Designing a nanobody against UPF0102 protein F6J87_02595

The target was UPF0102 protein F6J87_02595 from Spirulina: MNTKKTQDYWVGQAGEQAVSQWLQARGWQIRHHRWRCRGGELDLIATQGQQLVFVEVKTRRAFNWDERGLLSITPTKQQRLWRAAETFLAHFPQYQNWPCRFDLALVSYRGTVASNPTPEQAAAQFVVKDYIEGILS

The starting nanobody, numbered sequentially along its chain, was: DVQLQASGGGSVQAGGSLRLSCVASQNNIKDMVLGWYRQVPGSQRERVALIDSLGDELAGSVEGRFTISRDNAKNSIYLQMNNLKPEDSAVYYCRAFYKGIYWGQGTQVTVSS

Backbone model:
Amino acid sequence: MNTKKTQDYWVGQAGEQAVSQWLQARGWQIRHHRWRCRGGELDLIATQGQQLVFVEVKTRRAFNWDERGLLSITPTKQQRLWRAAETFLAHFPQYQNWPCRFDLALVSYRGTVASNPTPEQAAAQFVVKDYIEGILS
Amino acid sequence: DVQLQASGGGSVQAGGSLRLSCVASQNNIKDMVLGWYRQVPGSQRERVALIDSLGDELAGSVEGRFTISRDNAKNSIYLQMNNLKPEDSAVYYCRAFYKGIYWGQGTQVTVSS
């Protein structure tokens, strides 16, 4: 068992699931969740038509909401995202000529997150507050 | 757009060395993920090396034999290929990932027995 708190794990996972559902409702196909490579991780990878998107998900309690702080991504994190995306494209050459971009999804939640929440419970607690296209362009 | 110019290919005997160079049109290569790919006829391009501000990575098949390096002042990356084998024969491409994917033209490397 890892050393991370169980609550933080479920919050992160539920936030990503909320974004996945939000994207699917808007016609996106979710291709990967938490795709990992040496040096980085991509939270969500989705396609619509011939558009590829890498979505970074930030999930925070509604009480602690600080949108200006949430909009920033450190230079080191930006480099890790670029490396991960390049490595993804190396592994999936069918996308190598597709337009691609990074998006940011900001998710807020309220209440105590249960272990293994149902999709209905997660949908009630987690809200995609903002979705910003092209954050690393 | 990023324009890339690759050079340094050629023919060499097995066990020999070659150095490939790739010059970028923009002076901000430190912000890019740069790499070398190779392709034999009938196959997909495969990555052999990458370099960025976090360091470098080599494909397992070339680790210990190839080295990738970057010279920001010359807007260039290099692939030093030592102890070349016939299976290293391919067209080599440089690639930049910087708000999109940009490819250089290929340079042929031929390694004979």

All structures and binding outcomes here were computed, not measured.

Predicted binding after replacing the binder's Phe97 with Leu was far worse than that of the template, the best design so far. This CDR3 ring had rested against target Trp82, Ala85, Glu86, Leu89 and Cys100. The variant could not be placed reliably, so what the smaller leucine did there was unclear.

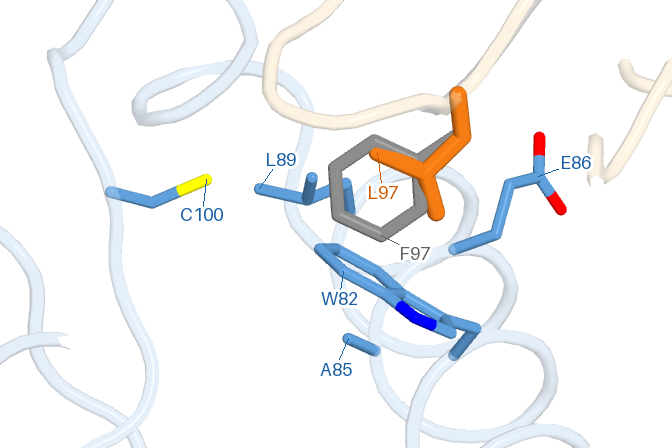
Phe97 to Leu, overlaid on the earlier pose near target Trp82 and Leu89, with the old side chain gray, the new one orange and target residues blue. Only one of the repeated predictions is pictured each time, with dashes for its possible hydrogen bonds; some don't hold up in repeat predictions, and the text doesn't count them.

Lys99 to Arg, also in CDR3, likely made a much poorer binder. Lysine had lain against target Trp82 and Ser137, and arginine gave no dependable pose. The charge was unchanged, so the broader tip of arginine may have fitted badly.

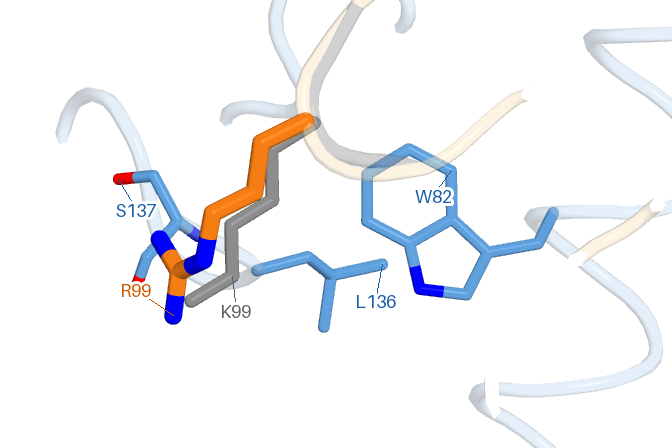
Lys99 to Arg, overlaid on the earlier pose near target Trp82, Leu136 and Ser137.

With Lys99 to Arg and Ile101 to Ser, the binder appeared to bind far less tightly, again without a credible pose. Ile101 had contacted target Leu89 and Gln96. Because Arg99 alone had been so costly, little could be learned about serine.

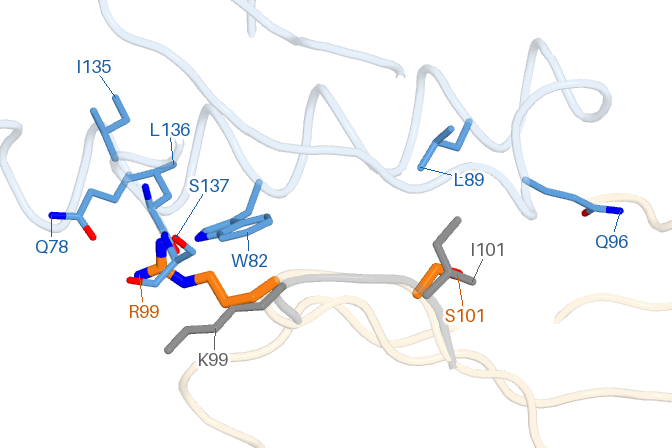
Lys99 to Arg and Ile101 to Ser, overlaid on the earlier pose near target Trp82, Leu89, Gln96 and Ser137.

Applied to the template, Asp31 to Tyr and Leu54 to Arg strongly disfavored modelled binding and left the pose uncertain. Asp31 in CDR1 had only grazed target Gln79, while Leu54 in CDR2 had leaned on Gln79 and Arg80. Putting arginine beside the target's Arg80 may have caused repulsion, but neither replacement was tested alone.

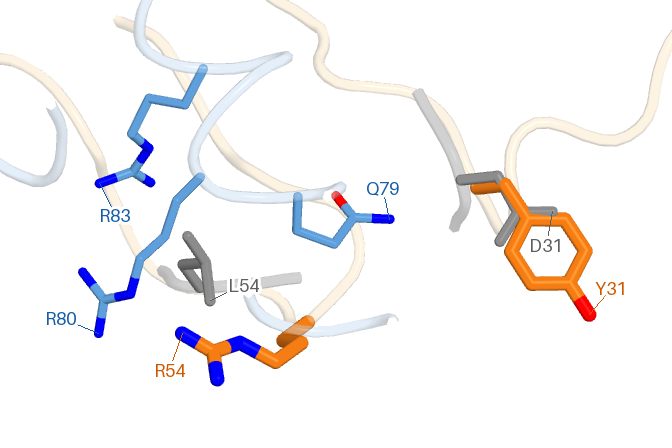
Leu54 to Arg and Asp31 to Tyr, overlaid on the earlier pose near target Gln79, Arg80 and Arg83.

The Ile101 to Pro variant was predicted to bind better and became the template. Isoleucine had pressed against target Leu89 and Gln96, whereas proline only brushed these and Cys100. The contacts did not explain the gain; proline restricts the backbone and may have steadied CDR3.

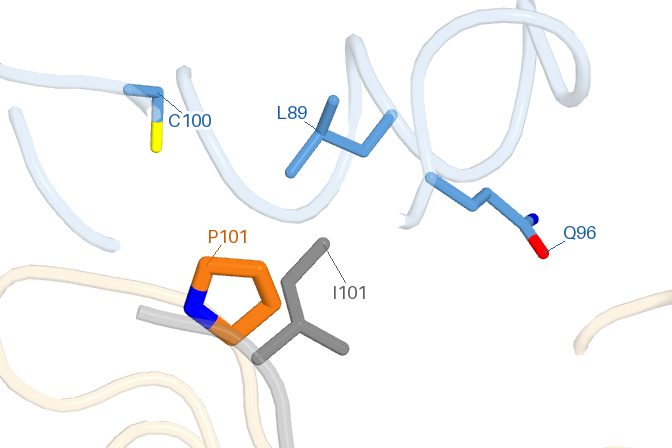
Ile101 to Pro, near target Leu89, Gln96 and Cys100.

Introducing Ser53 to Lys and Phe97 to Ser gave far looser predicted binding and no reliable pose. Ser53 in CDR2 had hardly reached target Gln79, but Phe97 had covered the patch around Trp82 and Leu89, now including Phe102. Small, polar serine probably suited that largely hydrophobic surface poorly, though the lysine may also have contributed.

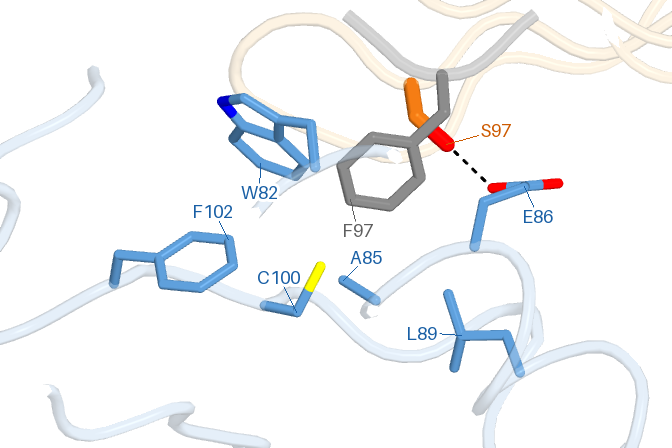
Phe97 to Ser, near target Trp82, Leu89 and Phe102.

Computed binding after Phe97 to Leu alone was far worse than that of the Pro101 template. The ring's contacts around target Trp82, Leu89 and Phe102 gave way to an unresolved pose, so proline had not been enough to accommodate leucine.

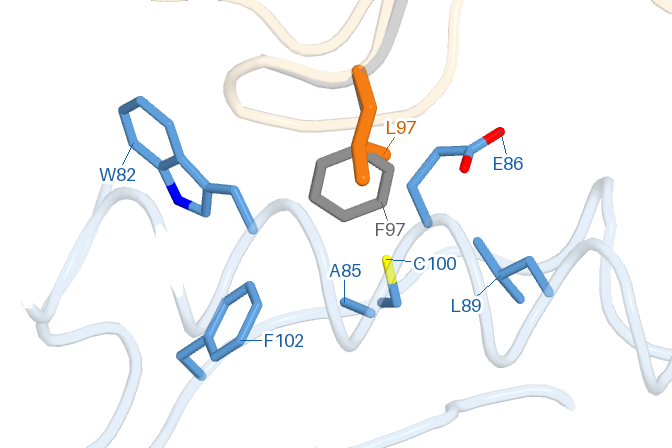
Phe97 to Leu, overlaid on the earlier pose near target Trp82, Leu89 and Phe102.

Arg95 to Asn with Tyr98 to Trp, both in CDR3, likely made a poorer binder. Arg95 had formed a salt bridge with target Glu86, and Tyr98 had lain against Trp82. The variant adopted a different pose, in which Asn95 hydrogen-bonded to target Gln96 and Trp98 found no lasting partner. Either replacement could have been responsible.

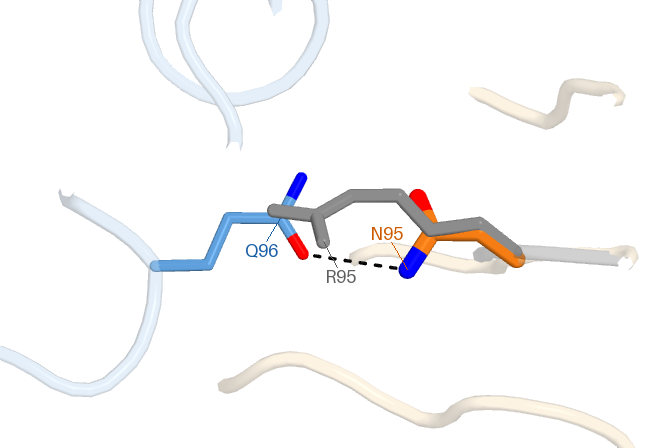
Arg95 to Asn near target Gln96, with the old binder overlaid on the new pose.

With Arg95 to Ser, the binder appeared in the model to bind about as tightly, and the template was retained. The salt bridge to target Glu86 vanished and the pose shifted. Binder Tyr37 traded its hydrogen bond to Glu86 for one to the target's Ala90 backbone, and binder Val33 left Trp82. Binder Arg47 and Leu50 gained contacts with target His91 and Ala90, respectively, which perhaps offset the losses.

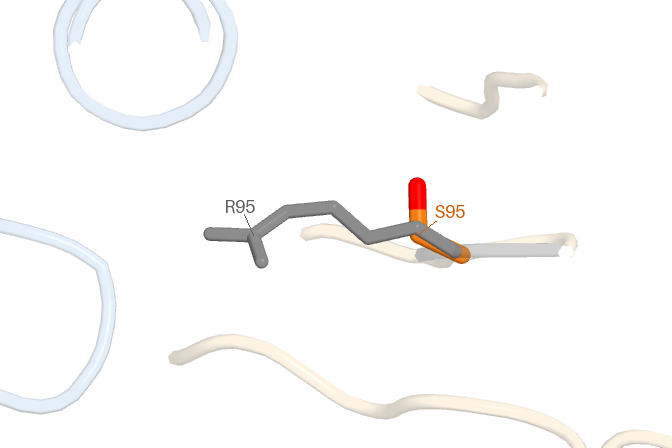
Arg95 to Ser, with the old binder overlaid on the new pose and no target residue close enough to draw.

Applied to CDR2, Asp52 to Asn and Glu57 to Tyr strongly disfavored predicted binding, and no convincing pose emerged. Both acids had formed salt bridges with target Arg83, and Glu57 had also touched Arg38. Removing both negative charges probably left Arg83 without suitable partners, although their separate worth remained unknown.

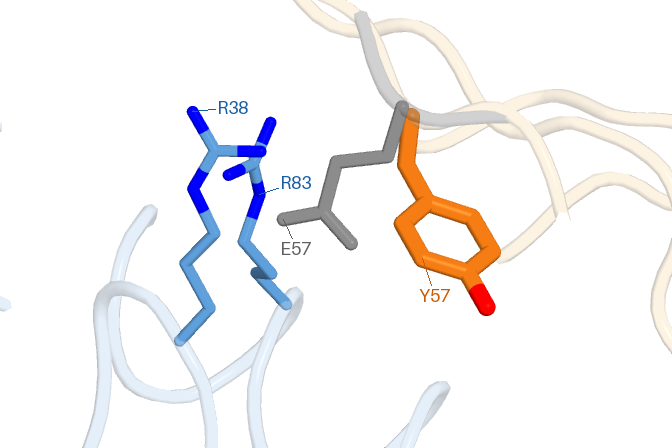
Glu57 to Tyr, overlaid on the earlier pose near target Arg38 and Arg83.

The variant carrying Ser53 to Arg and Tyr98 to Arg was expected to bind far worse. Arg53 made fuller contact with target Gln79 than serine had, but Arg98 only skimmed Trp82, where tyrosine had rested, and Ser137. Binder Leu54 and Glu57 lost their contact and salt bridge, respectively, with target Arg83. Added positive charge may have unsettled this arginine-rich region.

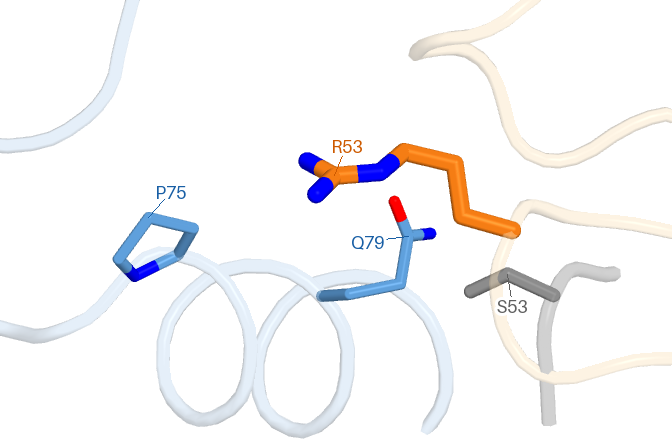
Ser53 to Arg, near target Pro75 and Gln79.

Introducing Leu54 to Ile and Asp56 to Thr in CDR2 gave tighter predicted binding, and both were carried forward. Isoleucine kept leucine's contacts with target Arg80 and Arg83 but lost Gln79. Threonine, like aspartate, only brushed Arg83. Binder Arg95 gained a hydrogen bond to target Gln96, but the contacts did not show which replacement helped.

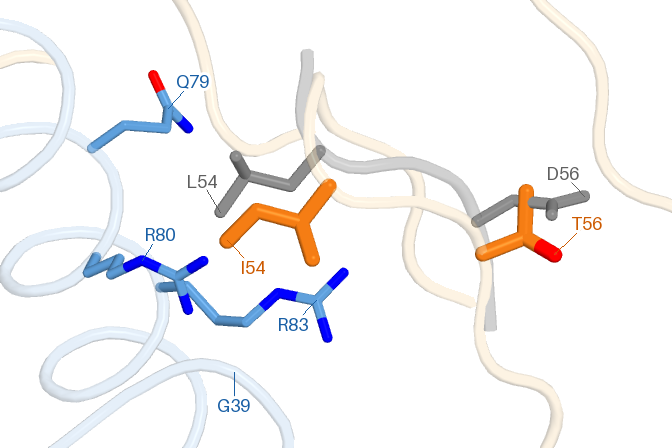
Leu54 to Ile and Asp56 to Thr, near target Gln79, Arg80 and Arg83.

Modelled binding after Asp31 to Val and Val33 to Tyr in CDR1 was far worse than the template's, with no trustworthy pose. Asp31 had lain at the fringe of target Gln79 and Trp82, while Val33 had nestled against Trp82, Arg83 and Glu86. Tyrosine may have been too large for that space, though its effect was not isolated.

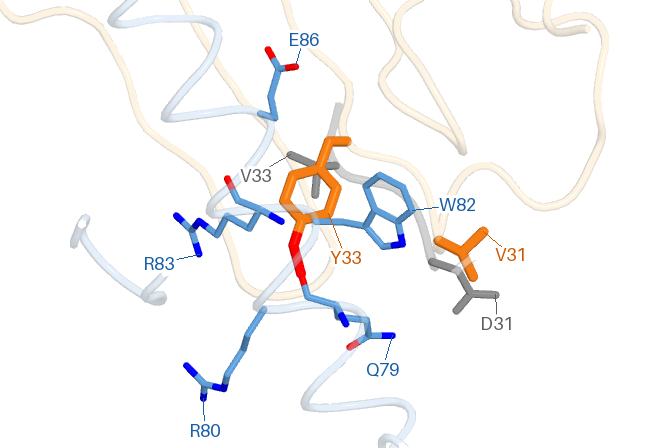
Val33 to Tyr and Asp31 to Val, near target Trp82, Arg83 and Glu86.

Ile54 to Leu with Phe97 to Leu likely made a better binder, and this became the template. Leu54 regained target Gln79, kept Arg80 and released Arg83. Leu97 retained the ring's contacts with target Trp82, Ala85, Glu86 and Leu89, but not Cys100 or Phe102. Binder Ser53 gained a hydrogen bond to Gln79 and binder Leu50 met Arg83, while binder Arg47 lost its salt bridge to Glu86.

This variant differed from the earlier, far poorer Leu97 variant on the Pro101 template only by Thr56. Leucine's success therefore seemed to depend on that distant residue, for reasons the contacts did not reveal.

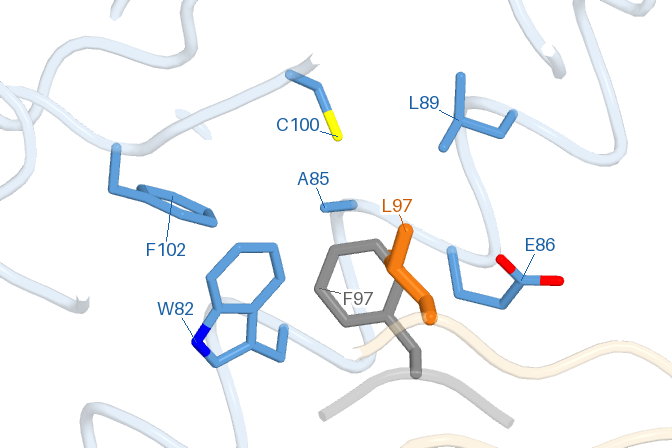
Phe97 to Leu, near target Trp82, Ala85, Glu86 and Leu89.

With Pro101 to His, the binder appeared in the model to bind far less tightly. Proline had by now settled against target Asn97 and Trp98, whereas histidine met Cys100. Binder Arg47 recovered its salt bridge to Glu86, but binder Tyr37, Arg47 and Leu54 lost packing with target Ala90, Thr87 and Gln79, respectively. Losing proline's compact, rigid ring may have disturbed the wider fit.

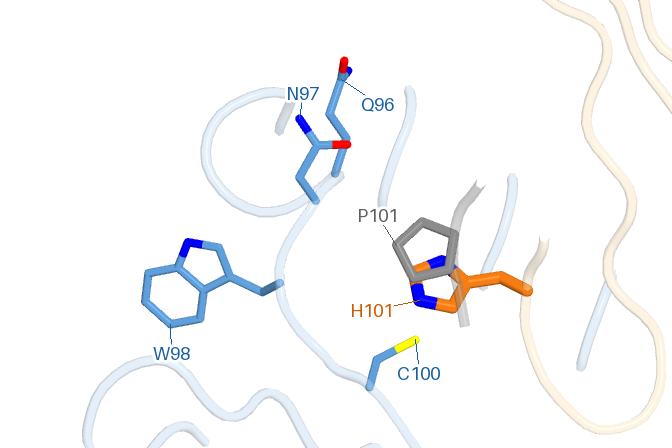
Pro101 to His, near target Asn97, Trp98 and Cys100.

Applied to the template, Leu54 to Lys and Pro101 to Arg disfavored computed binding. The pose shifted, and Lys54 met target Arg38 instead of Gln79 and Arg80. Arg101 lay against target Leu89 and Gln96 and hydrogen-bonded to the backbone of Tyr95, Gln96 and Trp98. These bonds apparently did not offset lost contacts elsewhere, including binder Val33 with target Trp82 and binder Gln44 with target Pro93.

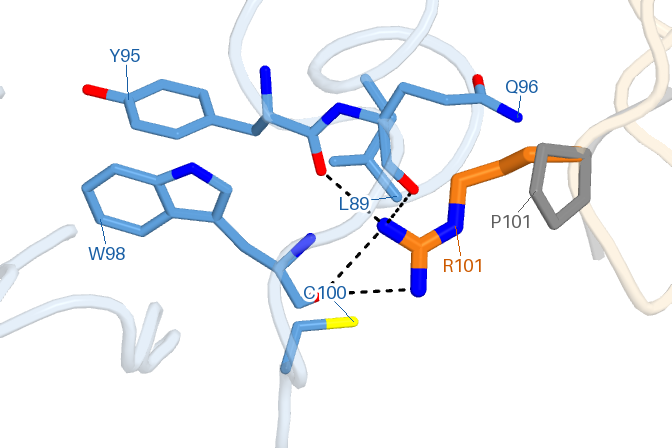
Pro101 to Arg near target Leu89, Tyr95, Gln96 and Trp98, with the old binder overlaid on the new pose.

The best design carried Asp56 to Thr, Phe97 to Leu and Ile101 to Pro. It had a confidently modelled interface and was predicted to bind far better than the starting nanobody: DVQLQASGGGSVQAGGSLRLSCVASQNNIKDMVLGWYRQVPGSQRERVALIDSLGTELAGSVEGRFTISRDNAKNSIYLQMNNLKPEDSAVYYCRALYKGPYWGQGTQVTVSS

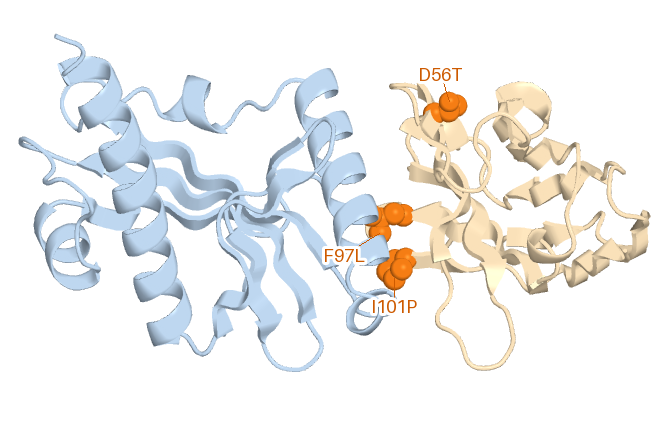
The final complex, with the target pale blue, the binder pale orange and side chains that differ from the start as orange spheres.

Overall, the predictions favored a binder covering the target helix from Gln79 to Ala90. At binder positions 52 and 57, they favored acids facing target Arg83, with hydrophobic leucine or isoleucine at 54 beside Arg80. The target's Trp82 and Leu89 patch suited a hydrophobic residue at binder position 97, either phenylalanine or, only when Thr56 was present, leucine. Compact Val33, Lys99 and rigid Pro101 completed the favored set. Framework Tyr37 and Arg47 supplied hydrogen bonds to target Glu86 and Thr87, while the salt bridge from binder Arg95 to Glu86 seemed dispensable.

The predictions argued against arginine at binder position 99 and histidine at 101. On the weaker evidence of paired replacements, they also argued against positive charge at 53 or 54, bulk at 33, serine at 97, and removing both acids that faced target Arg83.